# Mutating a minibinder against a Hyphomonas monooxygenase

The target is an antibiotic biosynthesis monooxygenase from Hyphomonas, possibly a single domain of it.

Target sequence: MPCSGNPGCAMKSCRTGPKTRVCRSASTMRWCGTKGANAMIIVTGSVRTRPETAAELVALCRDHCARSRAEDGCIAHNVHADCDDPALLVFIEYWRDMNALKAHFALKESREFVKAARQLSAGGTRMRIFRAEEVKADA

Starting binder: DREKEDAEIKMMARMLMKIADIEAAKDKEVTKKIYEKAKREMRKLARKYPDDFEELLKEFEKEFE

The two are predicted to dock like this:
Amino acid sequence: MPCSGNPGCAMKSCRTGPKTRVCRSASTMRWCGTKGANAMIIVTGSVRTRPETAAELVALCRDHCARSRAEDGCIAHNVHADCDDPALLVFIEYWRDMNALKAHFALKESREFVKAARQLSAGGTRMRIFRAEEVKADA
Amino acid sequence: DREKEDAEIKMMARMLMKIADIEAAKDKEVTKKIYEKAKREMRKLARKYPDDFEELLKEFEKEFE
């Protein structure tokens, strides 16, 4: 007998209730059709400051991160100072997929940022690009 | 088609970095060396994947016309 005799049970189980009955079936079909779509893209980058332009470079990097976070497919984009090397700025970026990262690289604003950052920096620019699947921790 | 996707993103990342290096270089001889090396590398990728990479090469050349 279905849970229709119990209003809360019937509502929760059939349409908007427990996600296990409706969401699993629909989600399972969609997930099966999206193999390879689970990989996100992680980008790490670094740039070194010069004393005479460090504040200007940090401000430029922060503006670039803020602009990038508004882009479609940007999951996260932040810049960090290395605690043991104060001249080293480290970018950590998360992108939904490779197409999102390609779109980011194609923006005029991205080209202008890299140009300006190179002029303000001491060099030592690095970039690494990873495909990654997150192993979610319970919490 | 992971190999093709990797080659495309690698080329785009190279374009960004080389554009910055060329614009930061104040020496015309250094600029020419960087540009010619980058163009050669991009042409190799464009020959391997002509349908996907010809537009990227054109964009790179427009940046330095």

All structures here are computed models, and all binding outcomes are predictions drawn from them rather than measurements.

## E8→D + E63→G

Binder E8, in the first helix, forms a salt bridge with target K102, while binder E63, in the third, pairs with target R111. The predicted consequence of E8→D + E63→G is greatly weakened binding. The candidate has no reliable pose, so its contacts are unknown. Aspartate shortens the reach of the charge, and glycine removes a charge and tends to loosen helices, but neither can be singled out. The starting design remains the current lead.

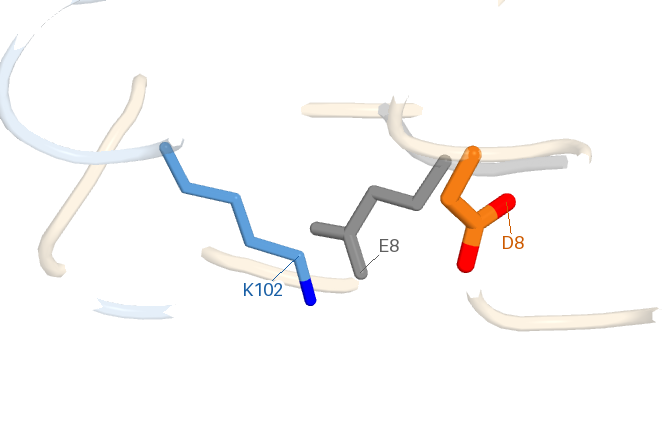
E8→D beside target K102, with the old side chain gray, the new one orange and the target blue. Only one of the repeated predictions is pictured each time, with dashes for its possible hydrogen bonds; the text counts only contacts that most of the models share.

## E8→F + L16→I

Binder E8 pairs with target K102, and binder L16 rests against target F105 and R111. Taken as a pair, E8→F + L16→I appears in the model to disfavor binding strongly and is dropped. No dependable complex emerges. The ring may be too bulky at position 8, or isoleucine, which branches close to the backbone, may fit poorly where leucine lies.

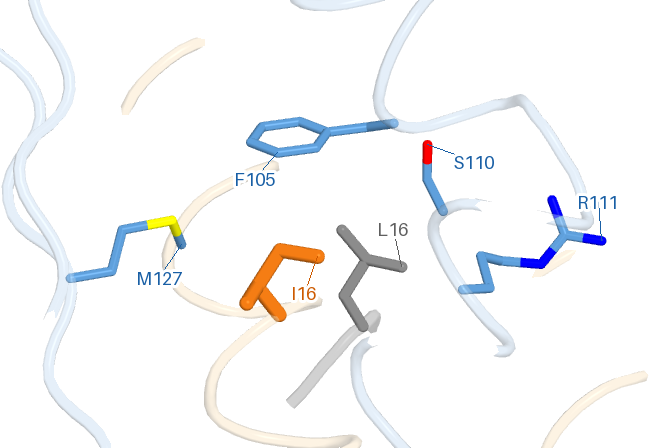
L16→I with target F105, S110, R111 and M127.

## E8→V + E63→K

These mutations replace the binder glutamates that bridge to target K102 and R111. The computed effect on complex formation is little or no difference, and the current lead stays.

V8 only grazes K102, and K63 brings a positive charge near R111. Elsewhere, binder L16 gains target V114 while binder A24 loses target R118. The salt bridges seem dispensable here, so their loss alone is unlikely to explain the earlier results at these positions.

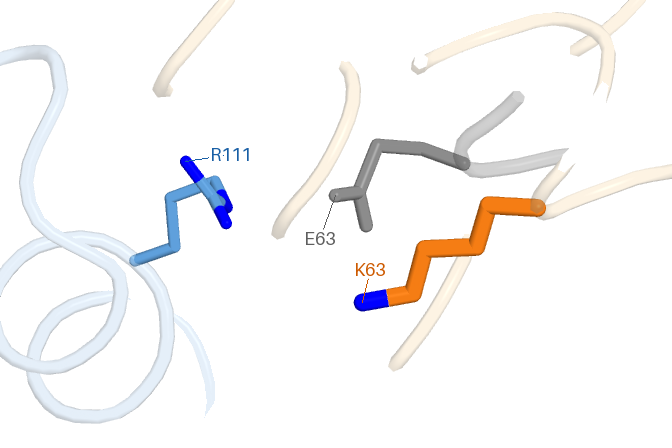
E63→K beside target R111.

## L16→E + I19→M

Binder L16 lies on target F105 and R111, and binder I19 just brushes R111. The L16→E + I19→M candidate is predicted to bind the target worse and is set aside. Its placement is too uncertain to assign contacts. Glutamate could in principle pair with R111, but a charge against the F105 ring may cost more than it returns. The part played by M19 is unresolved.

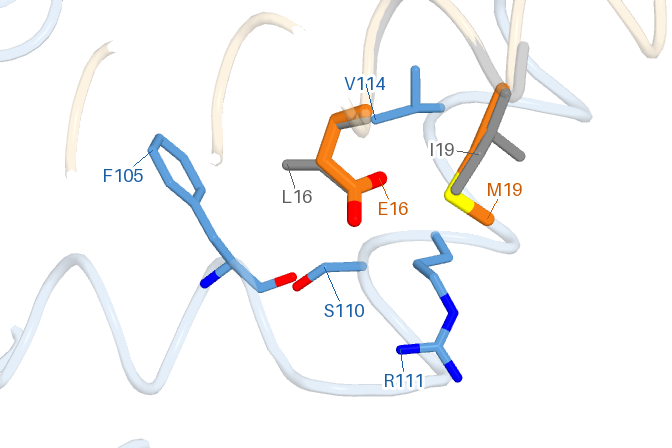
L16→E + I19→M laid onto the earlier design's pose, with target F105, S110, R111 and V114.

## I9→V + M17→L

In the binder's first helix, I9 nestles among target M98, L101, K102 and F105, while M17 touches target T125 in a loop. Under I9→V + M17→L, predicted affinity moves upward, and the candidate becomes the current lead.

V9 keeps M98, L101 and K102, though it falls short of F105 in this model. L17 meets target M127, on a strand, instead of T125. That nonpolar partner plausibly suits leucine, but the gain belongs to the two mutations together.

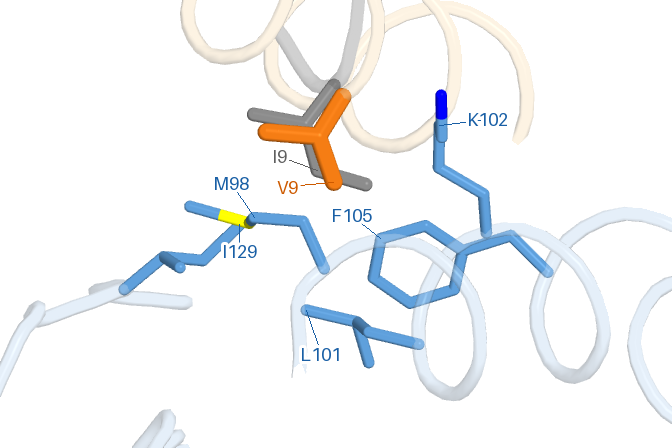
I9→V among target M98, L101, K102, F105 and I129.

## L16→F + I19→V

In the current lead, binder L16 contacts target F105, R111 and V114, and binder I19 leans on target K115. The predicted change in binding for L16→F + I19→V is a large decrease, so neither mutation is kept. The model cannot place this candidate with confidence. Both new residues are hydrophobic, which suggests a problem of shape: the ring may crowd its site, or valine may reach too little of the target.

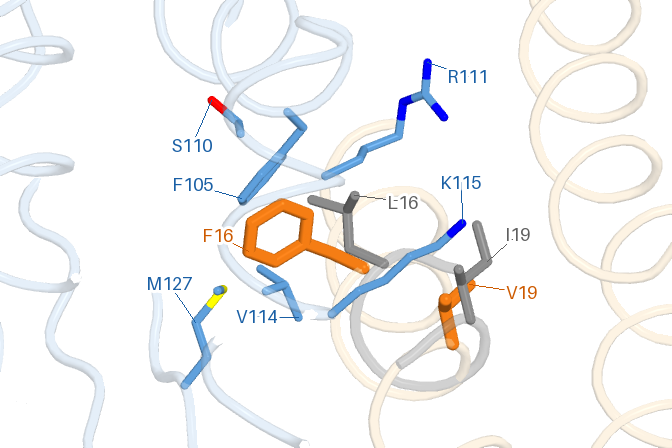
L16→F + I19→V with target F105, R111, V114 and K115.

## D6→K + A24→Y

Binder D6 forms a salt bridge with target R131, on a strand, and binder A24 sits against target R118. The expected consequence of D6→K + A24→Y is much weaker binding, leaving the current lead in place. There is no trustworthy pose to inspect. Lysine would turn attraction to R131 into repulsion, and tyrosine may need more room than R118 allows.

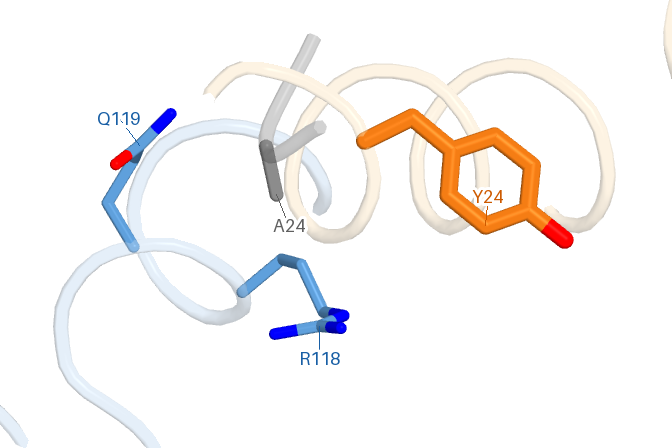
A24→Y laid onto the earlier design's pose, near target R118 and Q119.

## E23→S + K37→E

Binder E23 touches target K115 and makes a backbone hydrogen bond with target Q119. Binder K37, in the second helix, has no lasting contact with the target. Taken together, E23→S + K37→E appears to favor binding in the model, and both mutations enter the current lead.

S23 keeps the contacts of E23, and E37 stays clear of the target, so the contacts do not explain the gain. Position 23 seems not to need a negative charge.

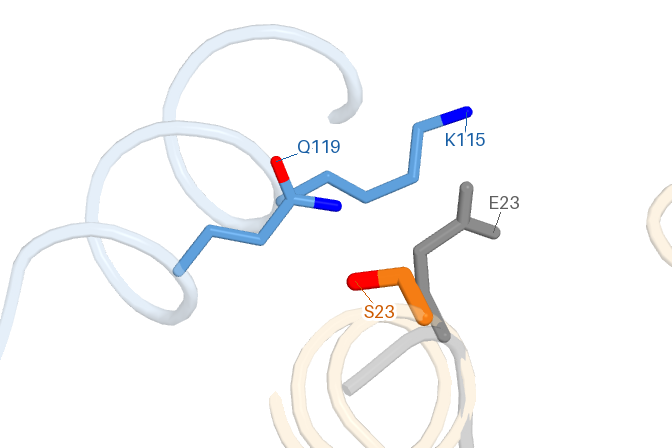
E23→S beside target K115 and Q119.

## K10→L + K18→R

Binder K10 and K18 both lie in the first helix, and neither engages the target consistently. The modeled effect of K10→L + K18→R on complex formation is a gain, making this candidate the current lead.

L10 lightly touches target I129, while R18 makes no persistent contact. Leucine may extend the nonpolar face toward the target's strands, but so faint a contact is weak evidence, and R18 could act through the binder's own fold.

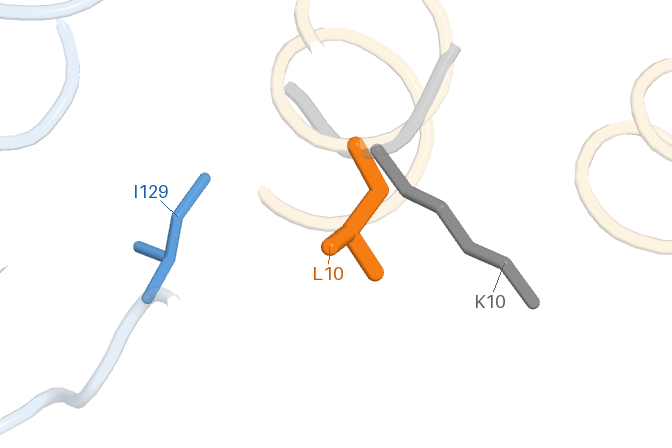
K10→L near target I129.

## D6→E + M42→L

Binder D6 pairs with target R131, whereas binder M42, in the second helix, does not hold on to the target. The D6→E + M42→L candidate is expected to bind less well and is not kept. E6 retains the salt bridge and also lies against R131, and L42 adds no contact. Nothing in these contacts accounts for the loss.

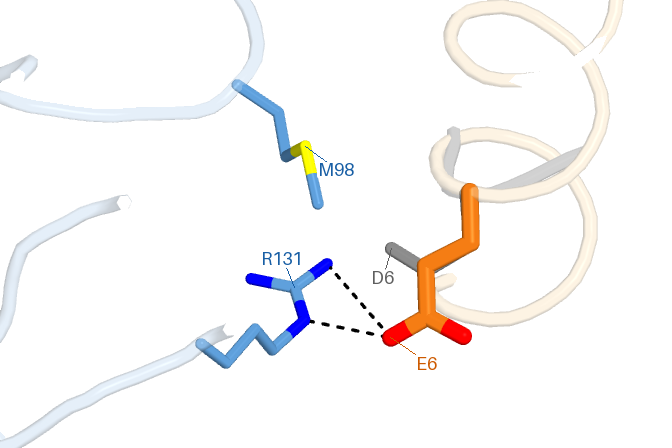
D6→E with target M98 and R131.

## D6→E + M15→A

The binder's D6, partner of target R131, is again lengthened, now alongside a mutation of binder M15, which has no regular target contact. Under D6→E + M15→A, computed affinity moves sharply downward, and the current lead stands.

E6 again bridges to R131 and rests on it, while A15 stays off the target. The shared glutamate may be a liability in both candidates. The steeper fall here hints that M15 supports the binder's own structure.

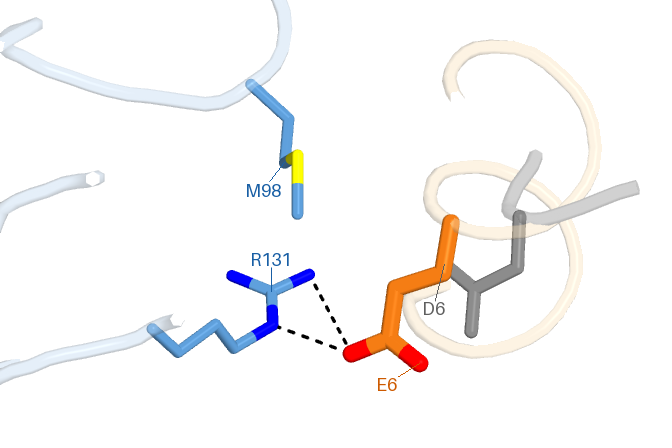
D6→E near target R131 and M98.

## M12→F + L16→Q

Binder M12 covers target K102, F105 and A106, and one turn along, binder L16 meets target F105, R111 and V114. The predicted change in binding for M12→F + L16→Q is a decrease, and the pair is discarded.

F12 loses K102, and Q16 keeps only R111. Binder A20 gains target K115, but binder E8 and S23 no longer rest on K102 and K115, and binder E63 loses its bridge to R111. Polar glutamine probably covers F105 and V114 poorly, and the rigid ring may shift the helix.

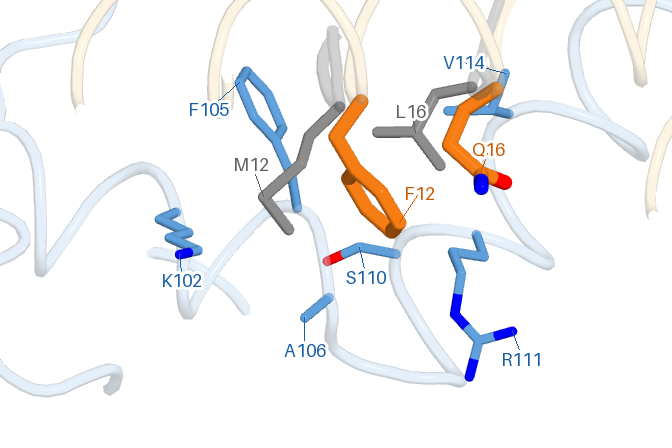
M12→F + L16→Q with target K102, F105, A106, R111 and V114.

## L10→A + A20→S

Binder L10 skims target I129, and binder A20 fits against target V114 and R118. The modeled consequence of L10→A + A20→S is weakened binding, so the current lead is unchanged.

A10 no longer reaches I129, and S20 only brushes target V114, R118 and T125. Binder L17 also loses target M127, and binder D21 loses its salt bridge to R118. A hydroxyl in this close, partly nonpolar site may unseat the helix, although the shorter side chain at 10 could contribute.

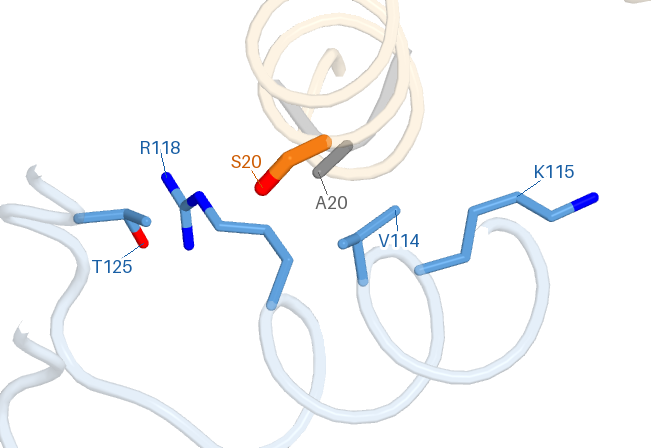
A20→S among target V114, K115, R118 and T125.

## M12→I + A24→N

Binder M12 spans target K102, F105 and A106, while binder A24 adjoins target R118. As a pair, M12→I + A24→N appears to disfavor binding in the model and is not carried forward.

I12 loses A106, and N24 touches both R118 and target Q119. Binder V9 loses the contact it has with F105 in the current lead, and binder S23 loses its backbone hydrogen bond to Q119. Methionine's flexible chain may follow this surface better than isoleucine, and asparagine may disturb its neighbor.

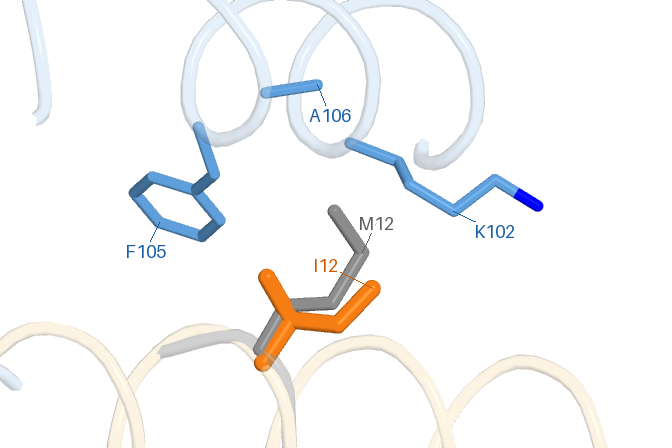
M12→I against target K102, F105 and A106.

## R2→N + S23→D

Binder R2 lies against target R131 despite their like charges. Binder S23 touches target K115 and makes the backbone hydrogen bond with target Q119. The predicted effect of R2→N + S23→D on complex formation is essentially no difference, and the current lead is retained.

N2 touches R131 without the repulsion, and D23 gives up K115 but adds a hydrogen bond to Q119. Binder A20 gains K115, while binder V9 loses target L101 and F105 and binder M12 loses target A106. The polar gains may be offset by poorer nonpolar packing.

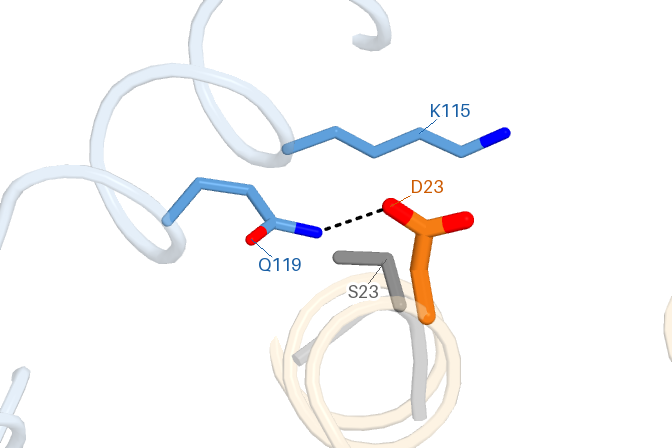
S23→D beside target K115 and Q119.

## A13→Y + L17→D

Binder A13 faces target F105, and binder L17 lies on target M127. The A13→Y + L17→D candidate is predicted to bind the target worse and is passed over.

Y13 reaches both F105 and M127, whereas D17 leaves M127 and only grazes target T125. Aspartate is probably ill suited to this nonpolar patch, though the bulk of tyrosine may also matter.

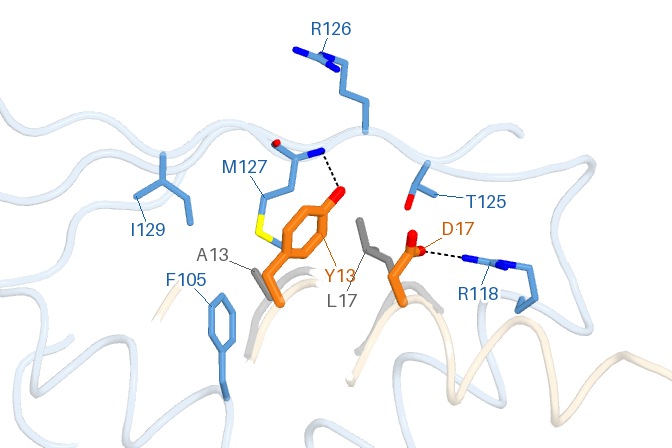
A13→Y + L17→D with target F105, R118, T125, M127 and I129.

## The overall best design

The best design carries I9→V + K10→L + M17→L + K18→R + E23→S + K37→E. It has a confidently modeled interface and is predicted to bind far better than the starting design.

Final binder: DREKEDAEVLMMARMLLRIADISAAKDKEVTKKIYEEAKREMRKLARKYPDDFEELLKEFEKEFE

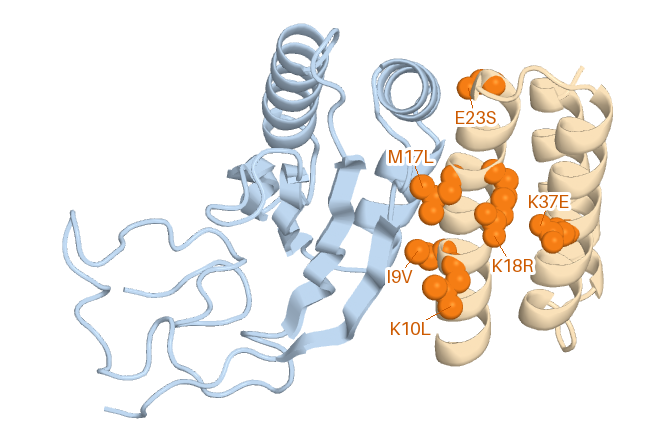
The final complex, with the target pale blue, the binder pale orange and the side chains that differ from the start as orange spheres.

## What this target wants from a binder

The predictions favor a first helix with a closely fitted nonpolar face. Binder V9, M12, A13 and L16 surround target F105, with V9 extending to M98 and L101, and L16 to R111 and V114. Binder L17 covers target M127, I19 leans on R111 and K115, and leucine at 10 may help near I129. Small alanines appear to suit positions 20 and 24, against target R118.

Around this face, acidic binder residues meet the target's basic ones: E5 and D6 with R131, E8 with K102, D21 with R118, and E63 with R111 and K115. The predictions favor keeping aspartate at 6, but tolerate some substitutions at 2, 8, 23 and 63.

They argue against polar or charged residues at binder positions 16, 17 and 20, extra bulk at 24, and trimming M15. Even hydrophobic replacements at 12 and 16 accompany predicted losses, so shape seems to matter as much as chemistry. Because every mutation comes with a partner, each of these preferences remains an inference.